Scientist: A tryptophan sits among the valines and aromatic rings of a sheet on our target, the type IV secretion protein Rhs from Sphingomonas sp. 66-10.

The target sequence is: MNSAAWGSLPPSACTLQTPGTLGADRATKFAYDNADRLTKRTSAYGTADASDDATIAYTDNGLQQSATDANGNATIYAYDGFDRPLTTTYPGGSYEQFSYDQDDNLLTRRLRDGTSISYAYDMLNRVTTKTLPSGELAVSYGYDLLGHMTAATRSDGNNVSAAYDALGRQTSVTTAIGGTVSSQYDTAGRRTRLTWTDGFFVAYGYDAT

The starting minibinder, 73 residues long, is: GRITLRVSYRDDDGDWRTARMEFDPGELARVLEDLRQRAEFGEEVIIVAVLPAEDLAPLEAFAPADVELEPIS

Structure prediction before any mutation:
């Protein structure tokens, strides 16, 4: 899976049937270059309403360089000398920007409004502090001896903790304000339900696989 | 009507899972807050909302920076 744009690329090629159809009963066409990389997605293919709703360009070394929507608005991706994301420039000229330490940990993320999030790490490369823009909110993270993240202590007082079962699966999340939300899992390890203390629940439904 | 969210998340074994959740609109804020809280614990989540575009704006304002929202027309 290409990680440069989470959720913006389809997981598979399609000719006349779309996996996980969005906008039912319309064909989506996917185009690829000679290296089998996705270069274009056309919705409503073969109709008067056809639209090239994604056009993808790549750098010489195969990284996603741009994605252009149906209106010609392009998002541009730049990388540092280690092929790590450096800058994402959005239509209109706003941009996110990233920096890293020598262990490839993300140190800063400049948001599109020019403010930044910063991160600190322990000797095991686990995040210990996240500082939101202008230093207004800091989160400190705690871990158990098995490396599971058990706590996020927030400077605004909205602390969060988590519990885990013997298989390392997260069984609950507890906040000071929202109480405890419990998780259930099936034998395949998939989350099947979240339950709040007042009995409200949501079920996770999965396609047949 | 009811809200449907399609979520892709990475489970504790590192496998991507795609699931669907349904609930009444009045519960949206608490569901999104739980997803946001889990993102703070490192759960990678992609949300594709199945709702009219006019209802998407509260979702966008609530979503953490690493969660992507797409309306379904």
């Amino acid at each position: 899976m290409n990680s440069a744009a989470w959720g913006s690329l389809p997981p598979s090629a399609c000719t006349l049937q779309t996996p996980g159809t969005l906008g039912a009963d319309r064909a989506t066409k996917f185009a690829y270059d000679n290296a089998d990389r996705l270069t274009k997605r056309t919705s409503a293919y073969g109709t008067a309403d056809a639209s090239d709703d994604a056009t993808i360009a790549y750098t010489d070394n195969g990284l996603q360089q741009s994605a252009t929507d149906a209106n010609g608005n392009a998002t541009i991706y730049a990388y540092d000398g280690f092929d790590r994301p450096l800058t994402t420039t959005y239509p209109g000229g706003s941009y996110e920007q990233f920096s890293y330490d020598q262990d490839d940990n993300l140190l800063t993320r400049r948001l599109r409004d020019g403010t930044s999030i910063s991160y600190a790490y322990d000797m095991l490369n686990r995040v210990t502090t996240k500082t939101l823009p202008s230093g207004e909110l800091a989160v400190s993270y705690g871990y158990d001896l098995l490396g599971h993240m058990t706590a996020a202590t927030r400077s605004d007082g909205n602390n969060v903790s988590a519990a885990y079962d013997a298989l390392g699966r997260q069984t609950s999340v507890t906040t000071a304000i929202g109480g405890t939300v419990s998780s259930q899992y099936d034998t395949a390890g998939r989350r099947t339900r979240l339950t709040w203390t007042d009995g409200f629940f949501v079920a996770y439904g999965y396609d047949a696989t | 009507g009811r809200i449907t969210l399609r979520v892709s998340y990475r489970d504790d074994d590192g496998d991507w899972r795609t699931a669907r959740m349904e609930f009444d609109p009045g519960e949206l804020a608490r569901v999104l807050e739980d997803l946001r809280q889990r993102a703070e614990f490192g759960e990678e989540v992609i949300i594709v909302a199945v709702l009219p575009a006019e209802d998407l704006a509260p979702l966008e304002a609530f979503a953490p920076a690493d969660v992507e929202l797409e309306p379904i027309s």

How do they meet?

Colleague: Every structure and outcome here is computed, with nothing measured at the bench. The binder's first helix lies across the target's Trp196, Phe200 and Val160, while its first two strands meet Arg191, Tyr204 and Tyr206. All swaps are in the binder, and any residue numbered above 73 is the target's.

Scientist: What does p.Asp34His do?

Colleague: Predicted affinity rises sharply, making this mutant the incumbent, our best so far. On the first helix, Asp34 touches only the target's Trp196. With a shifted pose, histidine also reaches Val173, Val181 and Leu194. A largely neutral ring probably suits this greasy patch better than a carboxylate.

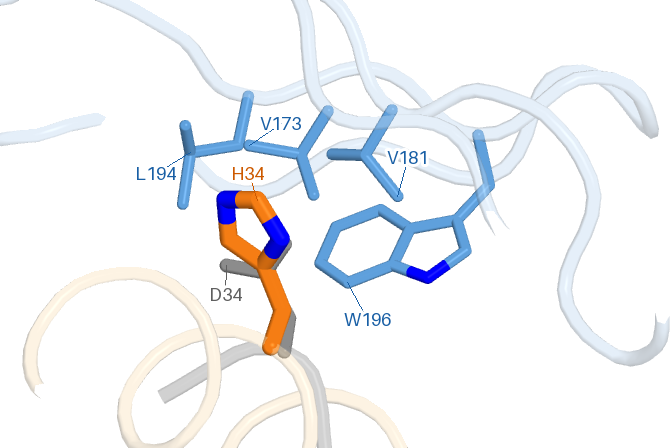
The p.Asp34His swap, old side chain gray and new orange, with target Val173, Val181, Leu194 and Trp196 in blue. The close-ups each come from a single predicted structure, whose polar contacts are dashed; the discussion ignores those that don't recur across predictions.

Scientist: And p.Phe41Leu, further along that helix?

Colleague: Predicted affinity rises, and the swap is kept. Leucine retains the target's Met149, Ala151 and Val160, gives up neighbours including Ala152 and Ala162, and adds Val173. The pose shifts, bringing binder Gln37 against Val160, so the smaller side chain may let the helix settle better.

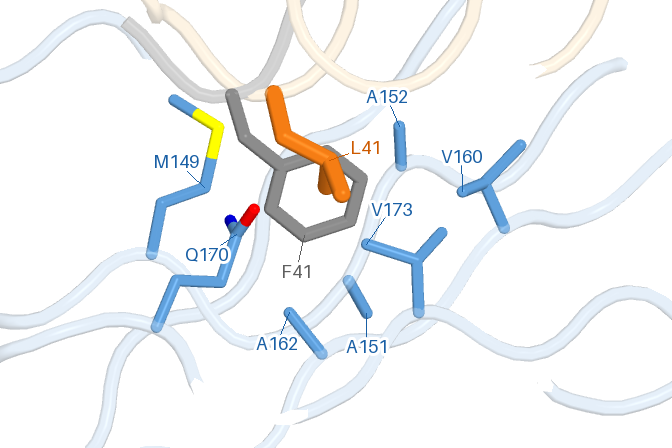
The p.Phe41Leu swap with target Met149, Ala151, Val160 and Val173.

Scientist: What about p.Gln37Ala?

Colleague: Predicted affinity holds level, so the incumbent stays. Alanine keeps this helix position against the target's Val160 but loses Thr175, while binder Arg38 changes hydrogen-bond partners. Glutamine's extra reach appears dispensable.

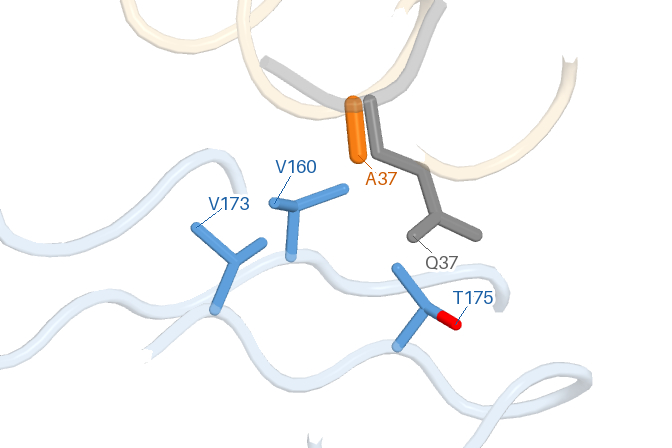
The p.Gln37Ala swap with target Val160, Val173 and Thr175.

Scientist: How does p.Glu43Gln fare?

Colleague: Predicted affinity falls steeply. Glu43, in the loop after the helix, forms a salt bridge with the target's Arg191. Glutamine is similar in size but neutral, and only grazes Arg191 and Gln170. Losing the charge is the likely cause, and glutamate stays.

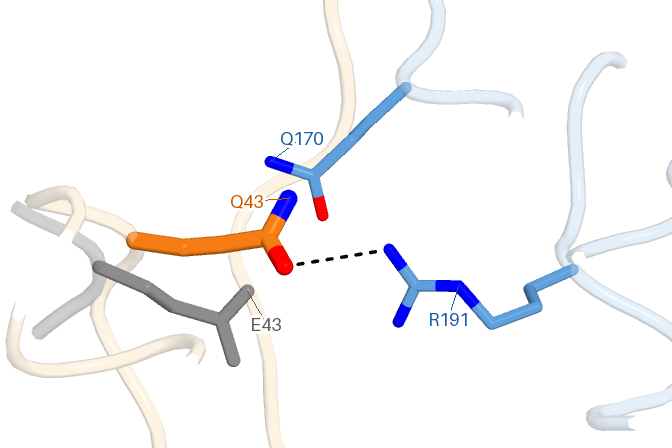
The p.Glu43Gln swap with target Gln170 and Arg191.

Scientist: And p.Glu27Phe?

Colleague: It brings a large fall in predicted affinity and is dropped. Glu27, early in the first helix, rests against the target's Phe200. The mutant cannot be placed reliably, so its contacts are uncertain and offer no explanation.

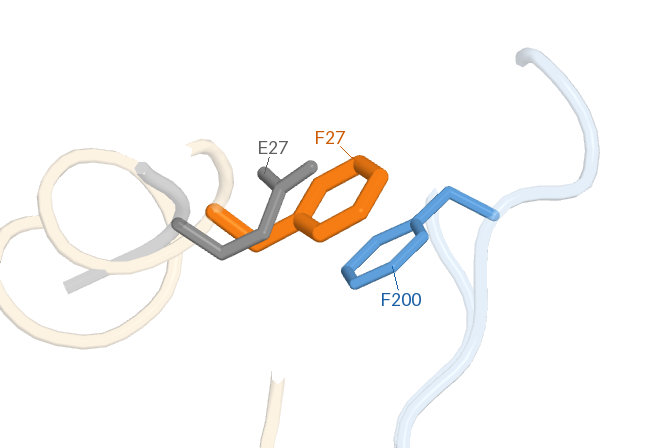
The p.Glu27Phe swap with target Phe200.

Scientist: What comes of p.Tyr9Glu + p.Arg17Gln + p.Gln37Ala + p.Ile46Thr?

Colleague: Predicted affinity rises, and all four swaps enter the incumbent. On the first strand, Tyr9 hydrogen-bonds to the target's Tyr206 and the backbone of Arg191; glutamate instead pairs with Arg191's charge and hydrogen-bonds to Tyr204. On the second strand, Gln17 gives up a bond to Ala188 but lies against Arg190 and Tyr206 without arginine's like charge. In the shifted pose, binder Asp12 gains a salt bridge to Arg169 and a backbone bond to Ala188, and binder Val7 meets Tyr204.

Better charge matching is a plausible reason, though no single swap can take credit. Ala37 is neutral on its own, and position 46 has no lasting target contact.

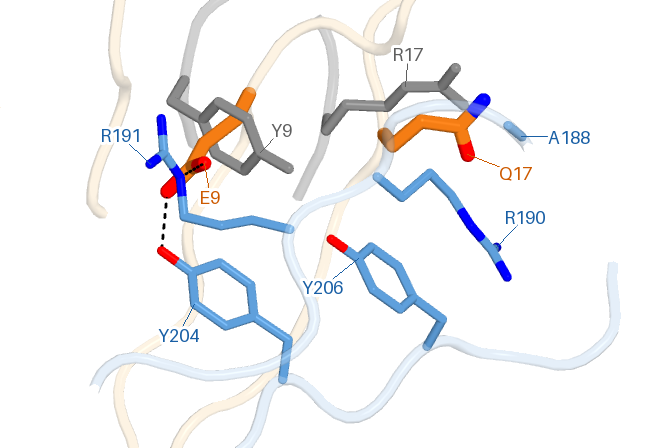
The p.Tyr9Glu + p.Arg17Gln swaps with target Ala188, Arg190, Arg191, Tyr204 and Tyr206.

Scientist: What does p.Ala57Pro change?

Colleague: Predicted affinity is about the same, and alanine stays. Neither residue at this second-helix position engages the target, although the pose moves and binder Val7 leaves Tyr204.

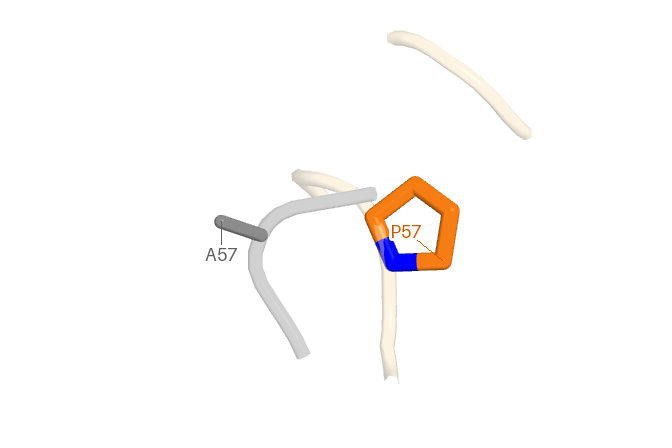
The p.Ala57Pro swap, with no target residue near enough to draw.

Scientist: How about p.Arg10Tyr + p.Thr18Phe + p.His34Ile + p.Gly42Ile?

Colleague: Predicted affinity falls a long way, leaving the incumbent in place. Ile34 keeps the target's Val173 and Val181 but trades Leu194 for Trp196. The other swapped positions touch lightly at most. Elsewhere, binder Phe23 loses Phe200 and binder Val31 loses Trp196. Branched isoleucines might disturb the helix or the loop at Gly42, but their effects cannot be separated from the rest.

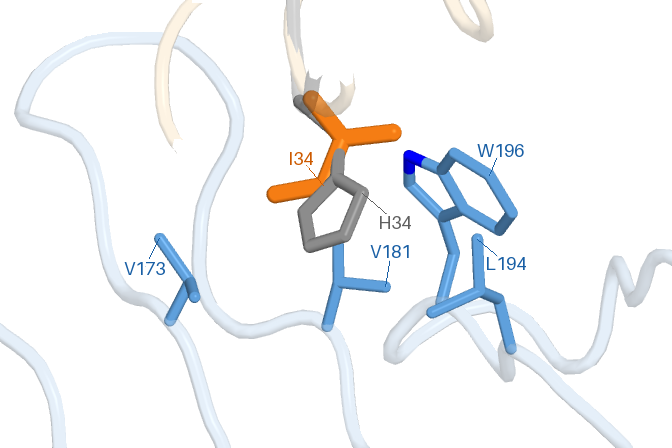
The p.His34Ile swap with target Val173, Val181, Leu194 and Trp196.

Scientist: And p.Asp11Tyr + p.Arg20Glu + p.Glu27Leu + p.Arg30Ala?

Colleague: Predicted affinity falls, so none is kept. Tyr11 reaches further than aspartate, hydrogen-bonding to the target's Tyr206 and Arg191 backbone. Glu20 preserves the backbone bond to Gly205, and Leu27 still meets Phe200. However, Ala30 loses arginine's salt bridge to Asp198 and its contact with Phe200, while binder Asp12 loses its bonds to Arg169 and Ala188. Those losses may outweigh the gains.

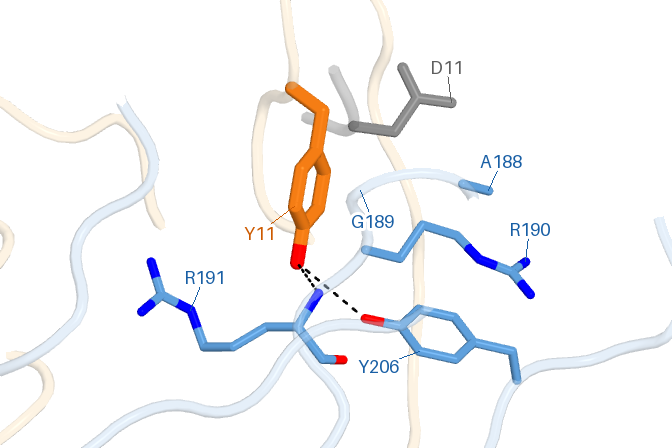
The p.Asp11Tyr swap with target Gly189, Arg190, Arg191 and Tyr206.

Scientist: What happens with p.Arg20Leu + p.Phe23Leu + p.Glu43Thr + p.Glu44Trp?

Colleague: This mutant's predicted affinity falls below the incumbent's. Leu20 keeps the backbone bond, but Leu23 loses the ring's packing against the target's Phe200 and Val202. Thr43 cannot form the Arg191 salt bridge, and Trp44 merely brushes the target's Asn2. Either loss could contribute.

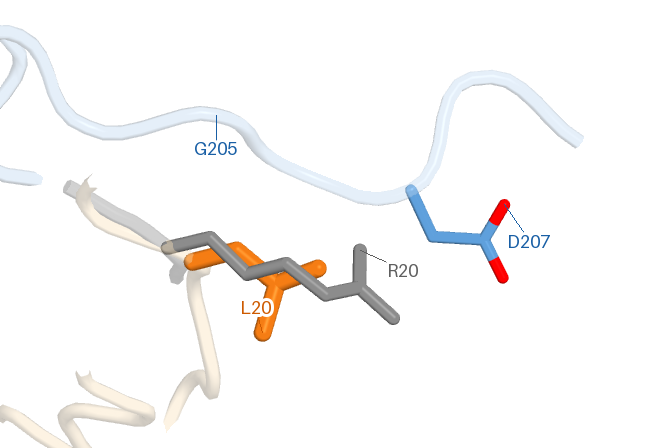
The p.Arg20Leu swap with target Gly205 and Asp207.

Scientist: And p.Asp12Tyr + p.Arg20Met + p.Val31Ile + p.Glu70Asn?

Colleague: Predicted affinity hardly moves, and the incumbent stands. In its loop, Tyr12 replaces the salt bridge to the target's Arg169 with packing against Arg169 and Leu167. Ile31 adds Val202, but binder Phe23 loses Phe200, so gains and losses may cancel. Met20 keeps the backbone bond, and position 70 stays out of the interface.

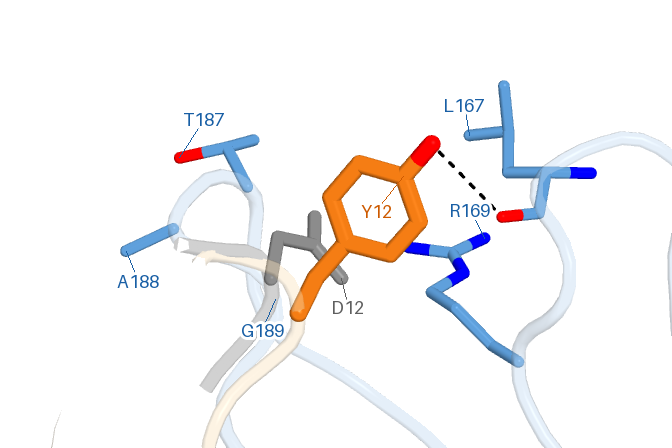
The p.Asp12Tyr swap with target Leu167, Arg169, Ala188 and Gly189.

Scientist: What does p.Glu40Asn do?

Colleague: Predicted affinity falls, so glutamate remains. Late in the first helix, Glu40 lies against the target's Ala152 and forms a salt bridge with Arg154. Shorter, neutral asparagine only skims the surface, suggesting that charge, reach or both matter.

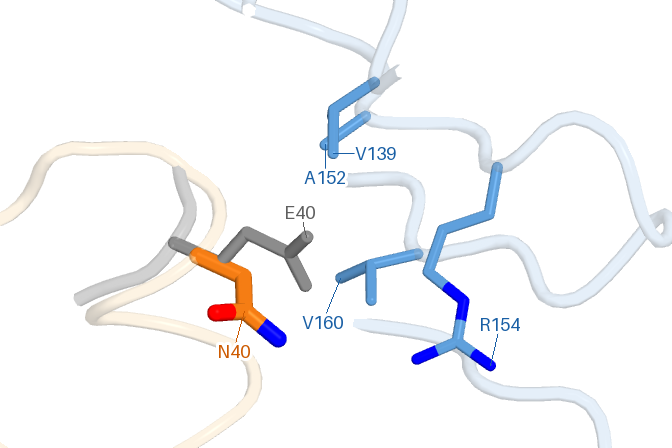
The p.Glu40Asn swap with target Val139, Ala152, Arg154 and Val160.

Scientist: How about p.Val45Ile?

Colleague: There is no real change in predicted affinity, and valine stays. Neither residue holds a target contact from this loop. Binder Glu40 slips off Ala152 and binder Asp12 loses a hydrogen bond to Gly189, apparently at little cost.

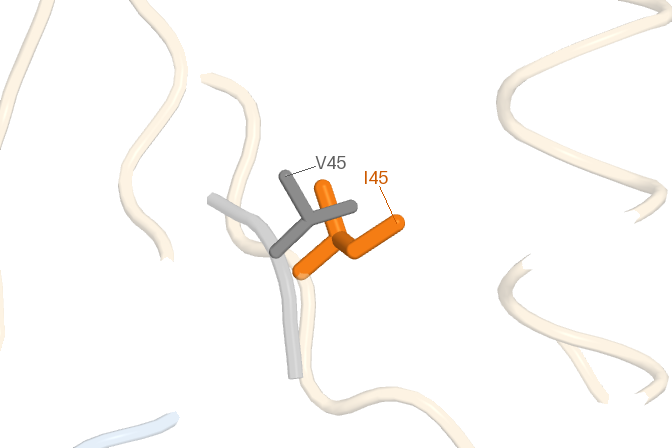
The p.Val45Ile swap, with no target residue near enough to draw.

Scientist: And p.Ala65Leu?

Colleague: Predicted affinity stays level, and the incumbent is unchanged. This loop position is outside the interface before and after. Yet binder Glu43 loses its salt bridge to Arg191, which cautions against explaining the p.Glu43Gln result by that bridge alone.

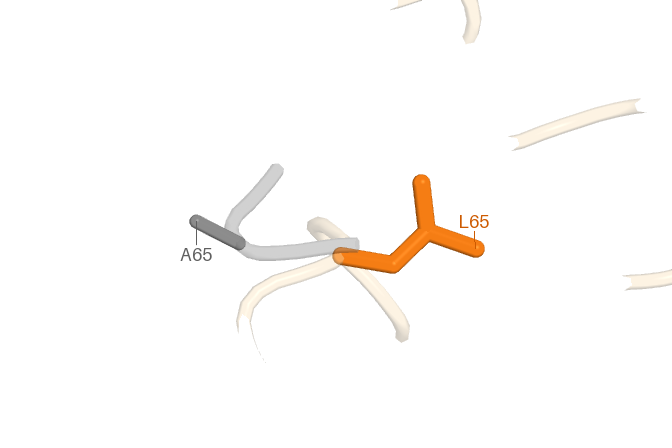
The p.Ala65Leu swap, the old binder laid onto the new pose, with no target residue near enough to draw.

Scientist: What about p.Glu9Tyr + p.Asp11Met + p.Glu40Asp + p.Glu44His?

Colleague: Predicted affinity falls, and the mutant is set aside. Tyr9 recovers its earlier hydrogen bonds but forfeits the salt bridge to the target's Arg191, and binder Asp12 loses its bonds to Arg169 and Ala188. Asp40 keeps Arg154 but leaves Ala152, while Met11 and His44 find no stable partner. This fits a preference for glutamate at position 9 without isolating it.

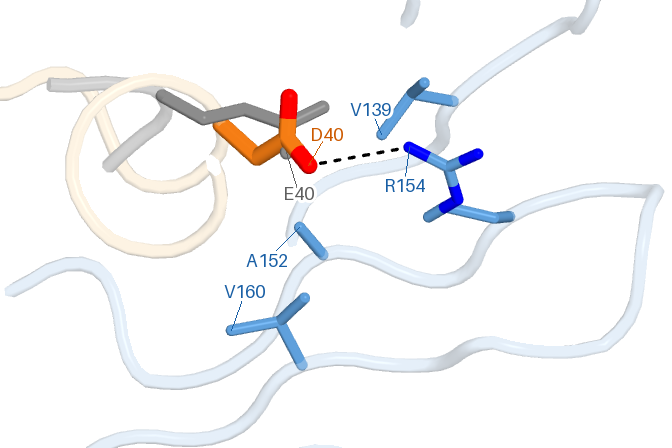
The p.Glu40Asp swap with target Val139, Ala152, Arg154 and Val160.

Scientist: Which design comes out best overall?

Colleague: The one carrying p.Tyr9Glu + p.Arg17Gln + p.Asp34His + p.Gln37Ala + p.Phe41Leu + p.Ile46Thr. Its predicted affinity is far above the starting design's, and its interface is modelled with confidence.

Its sequence is: GRITLRVSERDDDGDWQTARMEFDPGELARVLEHLRARAELGEEVTIVAVLPAEDLAPLEAFAPADVELEPIS

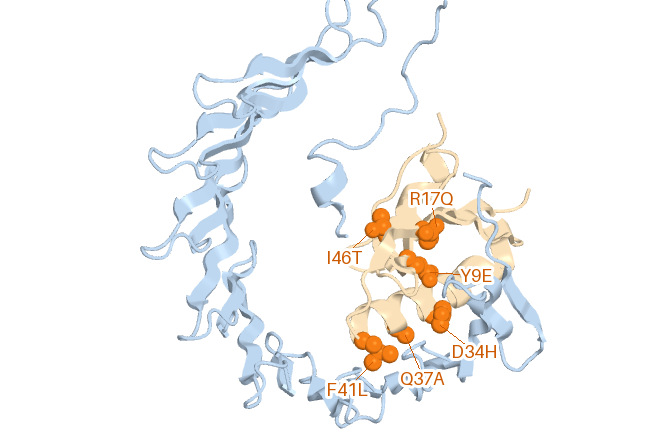
The whole final complex, target pale blue and binder pale orange, with side chains that differ from the start as orange spheres.

Scientist: So what does this target want from a binder?

Colleague: The predictions favor a helix fitted to the hydrophobic sheet, with acids reaching the surrounding arginines. Single swaps support binder His34 against Val173, Val181 and Leu194, Leu41 against Met149 and Val160, and glutamates at 40 and 43 near Arg154 and Arg191.

Combined swaps give weaker support to binder Glu9 near Arg191, neutral Gln17 beside Arg190, aromatic Phe23 on Phe200, and Arg30 reaching Asp198. Binder position 20 bonds through its backbone with every side chain tried, position 37 can be small, and position 12 appears to accept aspartate or tyrosine.

The predictions argue against aspartate at 34, phenylalanine at 27 and neutral amides at 40 or 43, and show no gain from single swaps away from the interface.